User: How can a binder grip a site that mixes hydrophobic strand residues with loops offering bare backbone and acidic side chains? The target is a cupin type-1 domain-containing protein from Leotiomycetes, and the binder is an 85-residue minibinder.

Target: MASATQLHLARKLVVSNLPLPANLASSSTAEPAVEVLEEHINPVSILDGQGARSSIFTHRAVPTSNAGSGKIELADVPGAGIVLPNGVNVYHFDMAPGYYCPIHRTTSTDYMTVLTGEVVLLTPGAAFDPATGTGEIVKTLCKPGDVVVQRGTLHGWVNSTPNWIRLQCVVLDTEPVTTNLEGSDAVHALPDVWDVKLA

Starting design: SAELEAKIREIVAGLLPFAEEVAADPSLSEAEKKARIMARLRETAASIPDPSLREIFEEFVEVQGNYKSPYDGLRQYINVGQGYI

Backbone model:
């Protein structure tokens, strides 16, 4: 039977405070029991099986809410893209051999941890022009345990290995991205970028 | 459901050329761009005959209104399925 990913299926453990029993309400030190709810992580195939994305958890805002117990509904509203405004999205991303994620920007801070395999991070170097896809592309090899903190930059990824890789992704919405003009306090806006084609 | 999600993606894909044209218009302020895109999204929602699809699309429209740029929200939504991470 074909699966969305060739990597081992993982589980998530959601740990929640249960309601405090009413007979303990007068105790200043009483603690609720804690629920450990096991769920399976459910990979969804993309690009005809070249990758898989697996939702783990979402938050509509920071500060987050830890209210409730049992199965916590993900903020899987229609229109939730990379991350909700003011929110956080946590997922796995699995990439087949040869997988290529084009250079792009989202207005987010992303924590991308390599869990399995090795992946190449692509970033602009000198004279890069996203409109034409020309100029220098810097390649950085990322190994298991490495963490890339993506701070609203142009970036891409490629799996140059013969093995599937897995990233854990924690994506936080961020303020509009800016950079300073060199030698100045003046700022330049850096909006979202899509559809970069390399020459 | 998966079927309703696919229909929403198709509707949004059809709206994307309009949203791109508005977003690229240098004569419009960011507020004017947002207003025009949101107006088209609301008009599109109103034109959906199936009540179940319309209700879900209205939720979609509300989410887009929370982005500073609804165009960015639309692109994020479409691009999730296109292999961006």
């Amino acid at each position: 039977m074909a699966s969305a990913t060739q990597l081992h299926l993982a589980r998530k453990l959601v740990v929640s405070n249960l309601p405090l029993p009413a007979n303990l309400a007068s105790s200043s030190t009483a603690e609720p029991a804690v629920e450990v709810l096991e769920e399976h992580i459910n990979p969804v195939s993309i690009l005809d099986g070249q990758g898989a994305r697996s939702s783990i958890f979402t938050h509509r805002a920071v500060p987050t809410s830890n209210a409730g117990s049992g199965k916590i509904e993900l903020a899987d509203v229609p229109g939730a893209g990379i991350v909700l405004p003011n929110g956080v999205n946590v997922y796995h991303f699995d990439m087949a051999p040869g997988y290529y994620c084009p250079i792009h920007r989202t207005t987010s801070t992303d924590y991308m941890t390599v869990l399995t395999g090795e992946v190449v991070l692509l970033t602009p170097g000198a004279a890069f022009d996203p409109a034409t896809g020309t100029g220098e592309i810097v390649k950085t090899l990322c190994k298991p345990g490495d963490v890339v903190v993506q701070r609203g930059t142009l970036h891409g990824w490629v799996n140059s290995t013969p093995n599937w890789i897995r990233l854990q992704c924690v994506v936080l919405d961020t303020e509009p991205v800016t950079t300073n003009l060199e030698g100045s306090d003046a700022v330049h806006a850096l909006p979202d970028v899509w559809d970069v084609k390399l020459a | 459901s998966a079927e309703l999600e696919a229909k929403i993606r198709e509707i949004v894909a059809g709206l994307l050329p309009f949203a791109e044209e508005v977003a690229a218009d240098p004569s419009l302020s960011e507020a004017e761009k947002k207003a025009r895109i949101m107006a088209r999204l609301r008009e599109t929602a109103a034109s959906i005959p199936d009540p179940s699809l319309r209700e879900i699309f209205e939720e979609f429209v509300e989410v887009q209104g929370n982005y500073k740029s609804p165009y960015d929200g639309l692109r994020q939504y479409i691009n999730v399925g296109q292999g961006y991470i």

Advisor: The starting design combines nonpolar contact with polar pairing. Its third helix lies along the target loop carrying Pro78, Gly79 and Pro85, and its fourth meets the target's Ile82 and Trp194. Its tail, Gly83, Tyr84 and Ile85, ends among hydrophobic strand residues. All structures and binding effects here are computed predictions, not measurements.

User: Binder Gly83 makes a backbone hydrogen bond to target Tyr99. Binder Tyr84 touches the target's Pro102, His104 and Trp194 and hydrogen-bonds to its Asp195 backbone. Any binding penalty from G83I with Y84F?

Advisor: Yes, a large predicted penalty. The mutant has no reliable placement on the target. Either added bulk at 83 or the missing hydroxyl at 84 could be responsible.

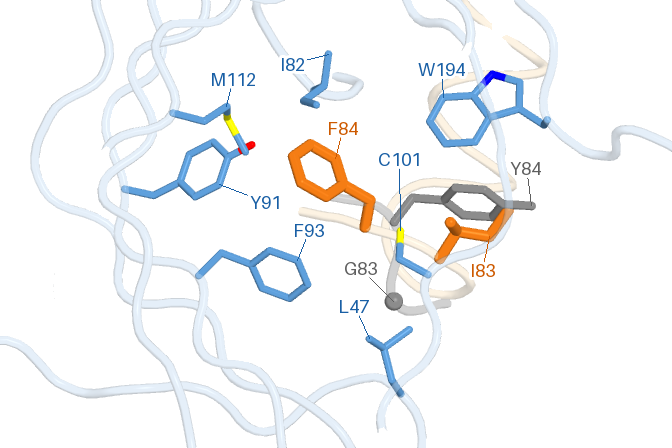
G83I and Y84F near target Phe93, Cys101 and Trp194, with old side chains gray, new ones orange and target residues blue. Only one of the repeated predictions is pictured each time, with dashes for its possible hydrogen bonds; the text counts only contacts that most of the models share.

User: Binder Phe60 rests against target Pro78 and Gly79. How would binding shift with F60Q plus G83W, which replaces the glycine bonded to target Tyr99?

Advisor: It would likely weaken sharply, and no dependable bound structure emerges. Tryptophan may crowd the tail, or glutamine may give up useful nonpolar contact; this pair cannot separate the two.

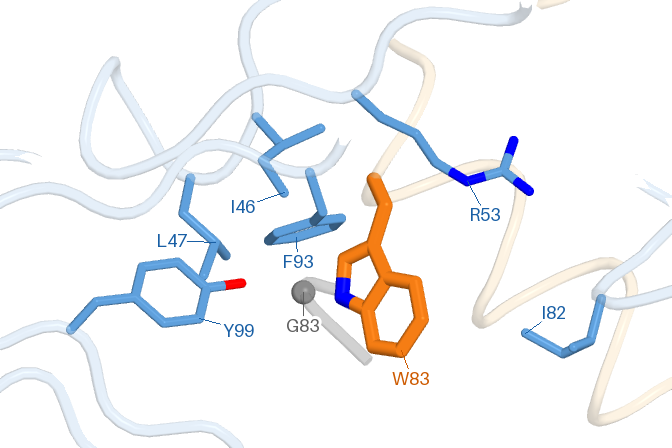
G83W, overlaid on the earlier design's pose, near target Leu47, Phe93 and Tyr99.

User: Is Y84S alone, removing the ring that meets target Pro102, His104 and Trp194, an improvement or a regression?

Advisor: A large predicted regression, with the binder's position left uncertain. Serine keeps a hydroxyl, but is probably too short to cover that surface or reach the target's Asp195 backbone.

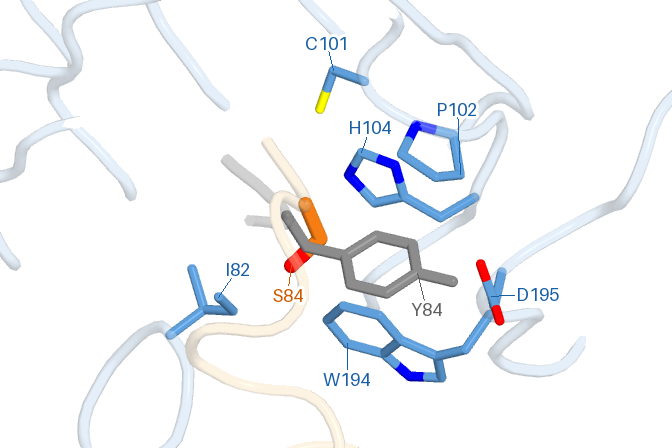
Y84S beside target Pro102, His104, Trp194 and Asp195.

User: Binder Ile85 nestles among target Phe93, Met95, Cys101, Met112 and Trp157. Is I85V worth pursuing?

Advisor: Not for binding, which is predicted to stay about the same. Valine keeps contact with target Phe93 and Met112, while its backbone hydrogen-bonds to target His104, His155 and Trp157. Those bonds may offset the lost nonpolar contact. The starting sequence remains the working design.

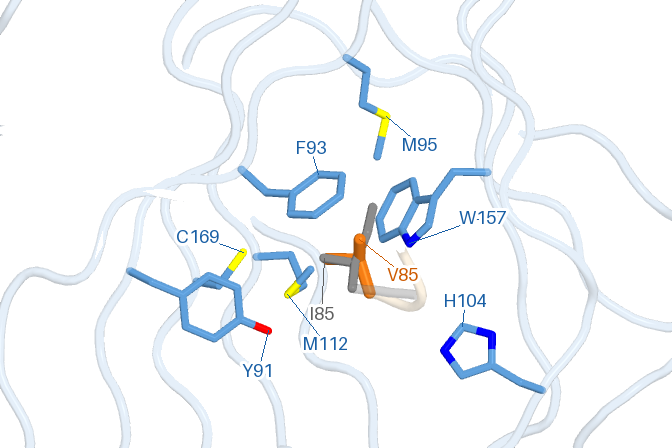
I85V among target Phe93, His104, Met112 and Trp157.

User: Binder Tyr77, in the fourth helix, touches target Gly79. Describe how binding compares when Y77F accompanies I85V in that hydrophobic pocket.

Advisor: The mutant is expected to bind much as the working design does, so neither swap is kept. Phe77 still meets target Gly79 and Val85 repeats its contacts, though binder Tyr84 loses its bond to target Asp195. The hydroxyl at 77 appears dispensable.

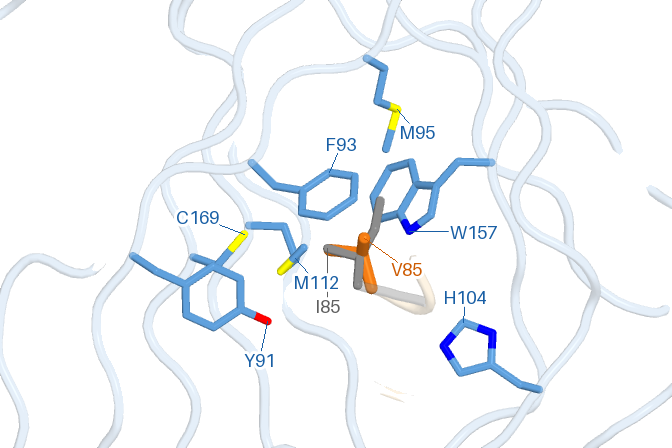
I85V in the double mutant, with target Phe93, Met112 and Trp157.

User: Is Y84V with I85E favorable? These replace the ring against target Pro102, His104 and Trp194 and the isoleucine in the pocket.

Advisor: No, it is predicted to be unfavorable. Val84 still touches target His104 and Trp194 but loses Pro102 and the Asp195 bond. Glu85 forms a salt bridge with target Arg53, hydrogen-bonds to Tyr91 and lies against Tyr91 and Phe93, while its backbone bonds to the target's His104, His155 and Trp157. These gains may not repay losing a ring and putting a charge in greasy surroundings.

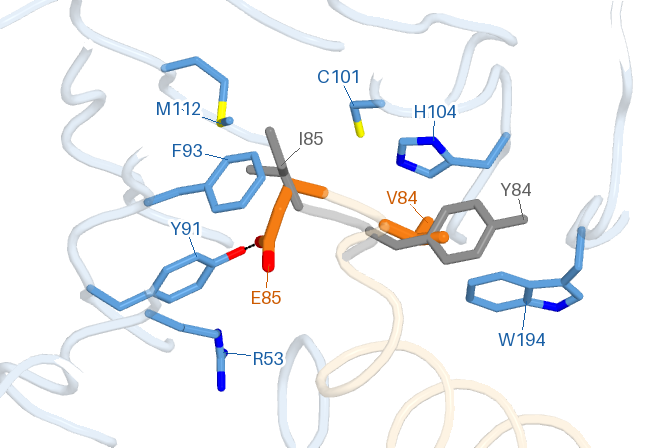
Y84V and I85E with target Arg53, Tyr91, His104 and Trp194.

User: Any penalty from G83Y alone, at the glycine whose backbone bonds to target Tyr99?

Advisor: Yes, a heavy one in the prediction, which settles on no convincing complex. Every mutant with bulk at 83 has fared badly, and here that swap acts alone. The tail probably needs glycine's small size or its unusual backbone freedom.

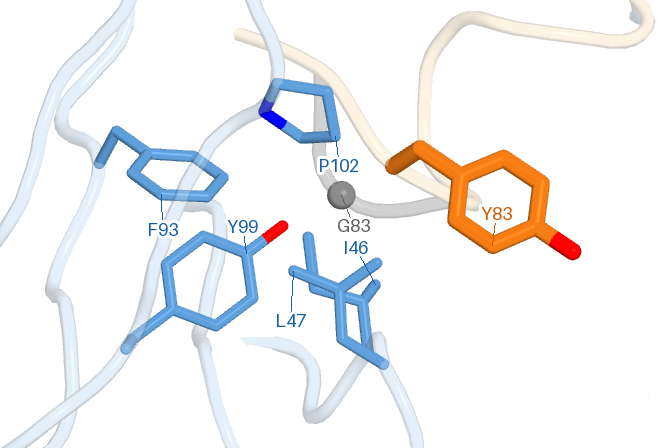
G83Y near target Leu47, Tyr99 and Pro102.

User: Binder Gln82, at the end of the fourth helix, only grazes target Leu47. How would binding shift with Q82L?

Advisor: It would probably strengthen, and Q82L enters the working design. Leucine also just brushes target Leu47, so the contacts do not explain the gain. Its preference for helices might steady the start of the tail.

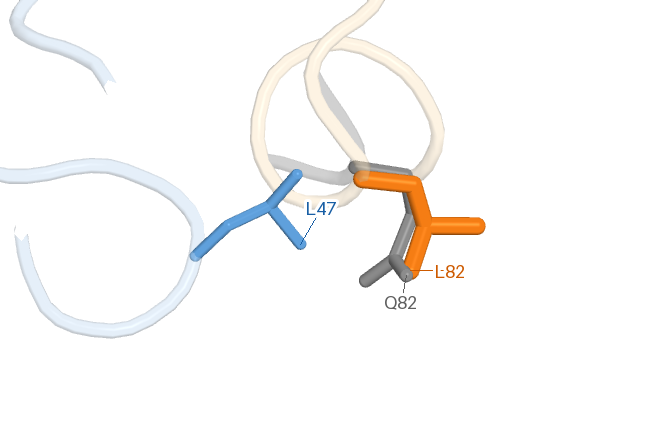
Q82L beside target Leu47.

User: Is Y84W, enlarging the ring against target Pro102, His104 and Trp194, an improvement or a regression over this working design?

Advisor: A severe computed regression, with no trustworthy docking. Being aromatic seems insufficient. Since serine also does poorly, the site may suit tyrosine's particular shape and reach.

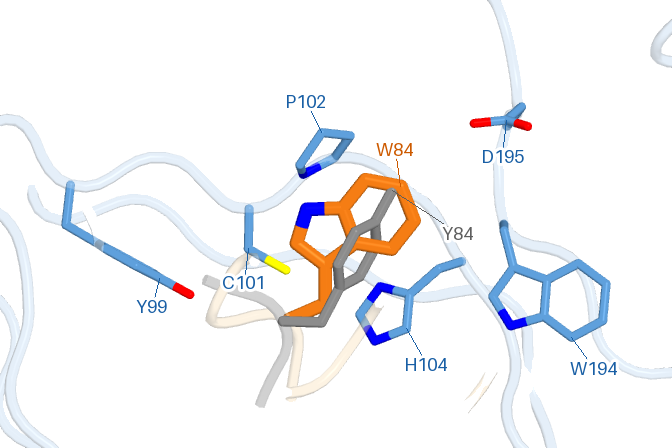
Y84W near target Pro102, His104, Trp194 and Asp195.

User: Binder Phe60 now contacts target Gly79, and binder Leu82 skims target Leu47. Is F60Y with L82G worth pursuing?

Advisor: No, it is modelled as binding worse. Tyr60 touches target Pro78 and Gly79, while Gly82 faintly contacts target Leu47 and Tyr99. Binder Gln76 and Ile85 gain hydrogen bonds, but binder Glu59 loses target Pro78, and Ile85 loses target Cys101. Glycine may loosen the helix end, although neither swap is isolated.

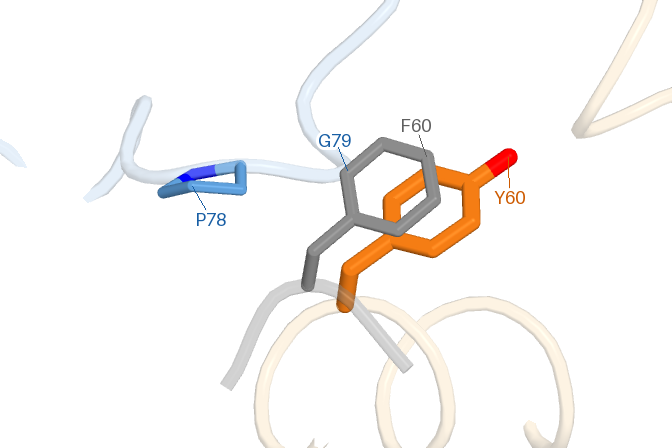
F60Y beside target Pro78 and Gly79.

User: Binder Gln76 touches target Gly81, Ile82 and Trp194 and bonds to the target backbone at Ile82 and Val83. Binder Val80 meets target Arg53, Gly81 and Ile82. Describe binding with Q76L and V80Y.

Advisor: It is predicted to be far weaker than in the working design, with no credible bound arrangement. Leucine cannot make glutamine's side-chain hydrogen bonds, and tyrosine may overfill valine's space. Either could unseat the fourth helix.

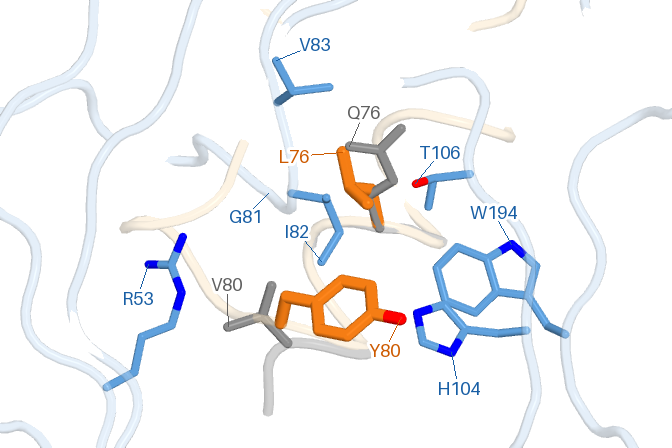
Q76L and V80Y, overlaid on the earlier design's pose, near target Arg53, Gly81, Ile82 and Trp194.

User: Binder Arg75 leans on target Trp194 and forms a salt bridge with target Asp195. Is R75M favorable together with Q76Y, at that same backbone-bonding glutamine?

Advisor: Yes, the prediction is favorable, and both swaps are carried forward. Met75 keeps the Trp194 contact without the salt bridge. Tyr76 spreads across target Gly81, Ile82, Thr106, Asp192 and Trp194, hydrogen-bonding to Asp192 and the target's Thr107 backbone. Binder Ile85 trades target Cys101 for Tyr91 and gains backbone bonds to target His155 and Trp157. A ring bridging several loops is a plausible benefit, but the credit belongs to the pair.

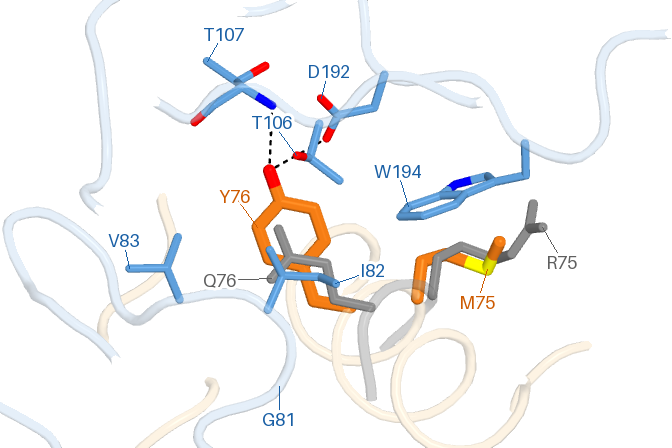
R75M and Q76Y with target Thr106, Thr107, Asp192 and Trp194.

User: Any penalty from Y76I, replacing that bridging ring, together with N79Q, where binder Asn79 touches target Trp194?

Advisor: Yes, a steep predicted penalty. Ile76 reaches only target Gly81 and Ile82, while Gln79 retains Trp194. Binder Val63 picks up target Val77, but binder Tyr67 loses its bond to target Val83, and Ile85 loses target Tyr91 and His155. Losing tyrosine's reach and hydroxyl seems the likelier cause, though N79Q may contribute.

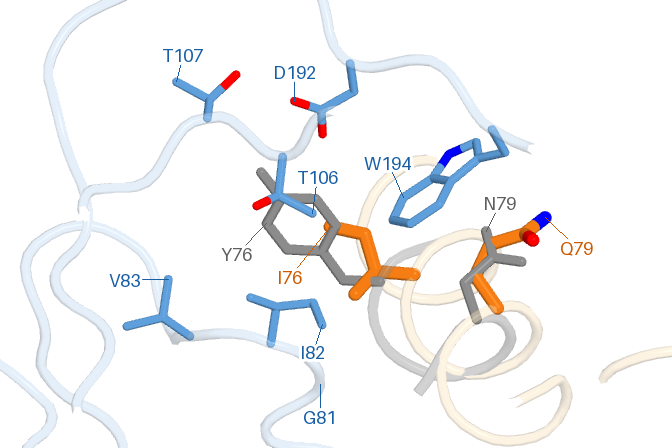
Y76I and N79Q near target Gly81, Ile82 and Trp194.

User: Binder Asn66, in the third helix, sits against target Pro85. How would binding shift with N66R?

Advisor: It would probably not shift much, so the swap is left out. Arg66 keeps Pro85, touches target Arg60 and hydrogen-bonds to its backbone. Repulsion between the neighboring positive charges may cancel that benefit.

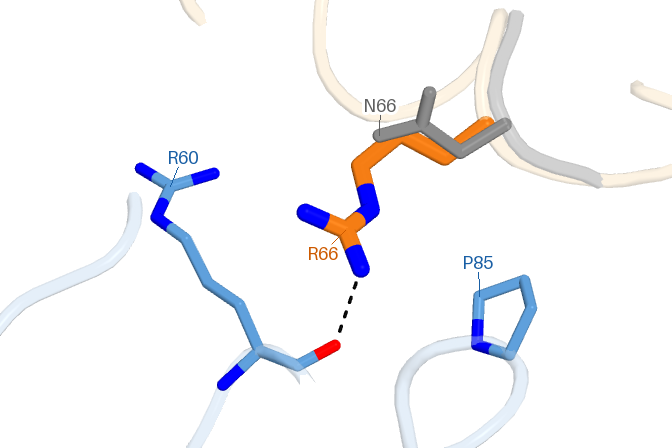
N66R beside target Arg60 and Pro85.

User: Binder Asp72, in the fourth helix, starts out near target Asp192 but has no consistent contact in the working design. Is D72R an improvement or a regression?

Advisor: A predicted improvement, and it joins the working design. Arg72 forms a salt bridge with target Asp192, and both touches and hydrogen-bonds to target Thr107. Binder Tyr76 and Tyr84 lose their bonds to target Asp192 and Asp195, respectively. A long, positive side chain facing this acidic loop apparently outweighs those losses.

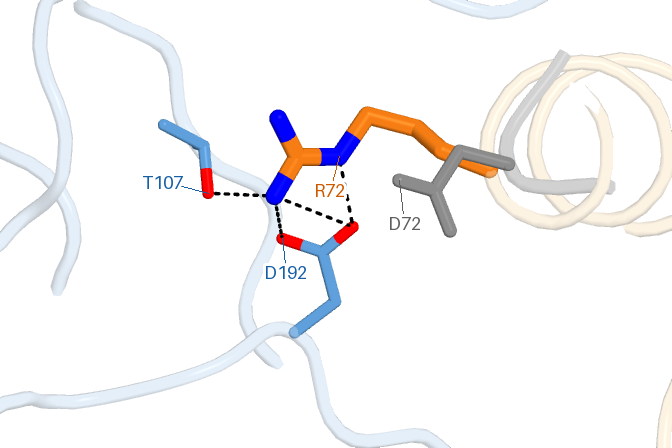
D72R with target Thr107 and Asp192.

User: Binder Asn66 now scarcely reaches target Pro85, and binder Gly81, in the fourth helix, only brushes target Ile46 and Leu47. Is N66R with G81A worth pursuing?

Advisor: Not for binding, which is computed as essentially unchanged, so neither swap stays. Arg66 contacts target Arg60 and Pro85, again bringing like charges together, and Ala81 remains at the margin. Neither seems to add much net attraction.

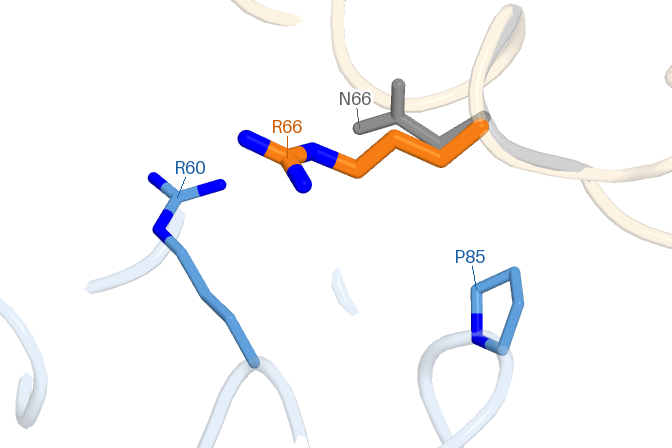
N66R in the double mutant, near target Arg60 and Pro85.

User: Which design comes out best overall?

Advisor: The one carrying D72R, R75M, Q76Y and Q82L. It is predicted to bind far better than the start, with a confidently modelled interface.

Final design: SAELEAKIREIVAGLLPFAEEVAADPSLSEAEKKARIMARLRETAASIPDPSLREIFEEFVEVQGNYKSPYRGLMYYINVGLGYI

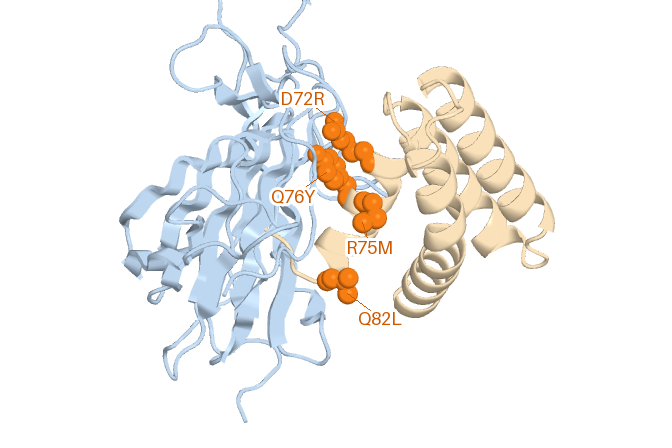
The whole final complex, with the target pale blue, the binder pale orange and side chains that differ from the start as orange spheres.

User: What does this target want from a binder?

Advisor: The predictions favor a closely fitted tail: glycine at 83, tyrosine at 84 against target Pro102, His104 and Trp194, and isoleucine or valine at 85 by target Phe93 and Met112.

On the binder's fourth helix, they favor arginine at 72 opposite target Asp192, methionine at 75 paired with a loop-bridging tyrosine at 76, and leucine at 82. Position 77 appears to accept tyrosine or phenylalanine. Binder Asn79 and Val80 complete that face, while its Glu59, Phe60 and Tyr67 line the target loop from Pro78 to Pro85, though no mutant isolates their contributions.

The predictions argue against bulk at 83 and against serine or tryptophan at 84. With less certainty, because these come in pairs, they also disfavor leucine or isoleucine at 76, tyrosine at 80, glycine at 82 and glutamate at 85.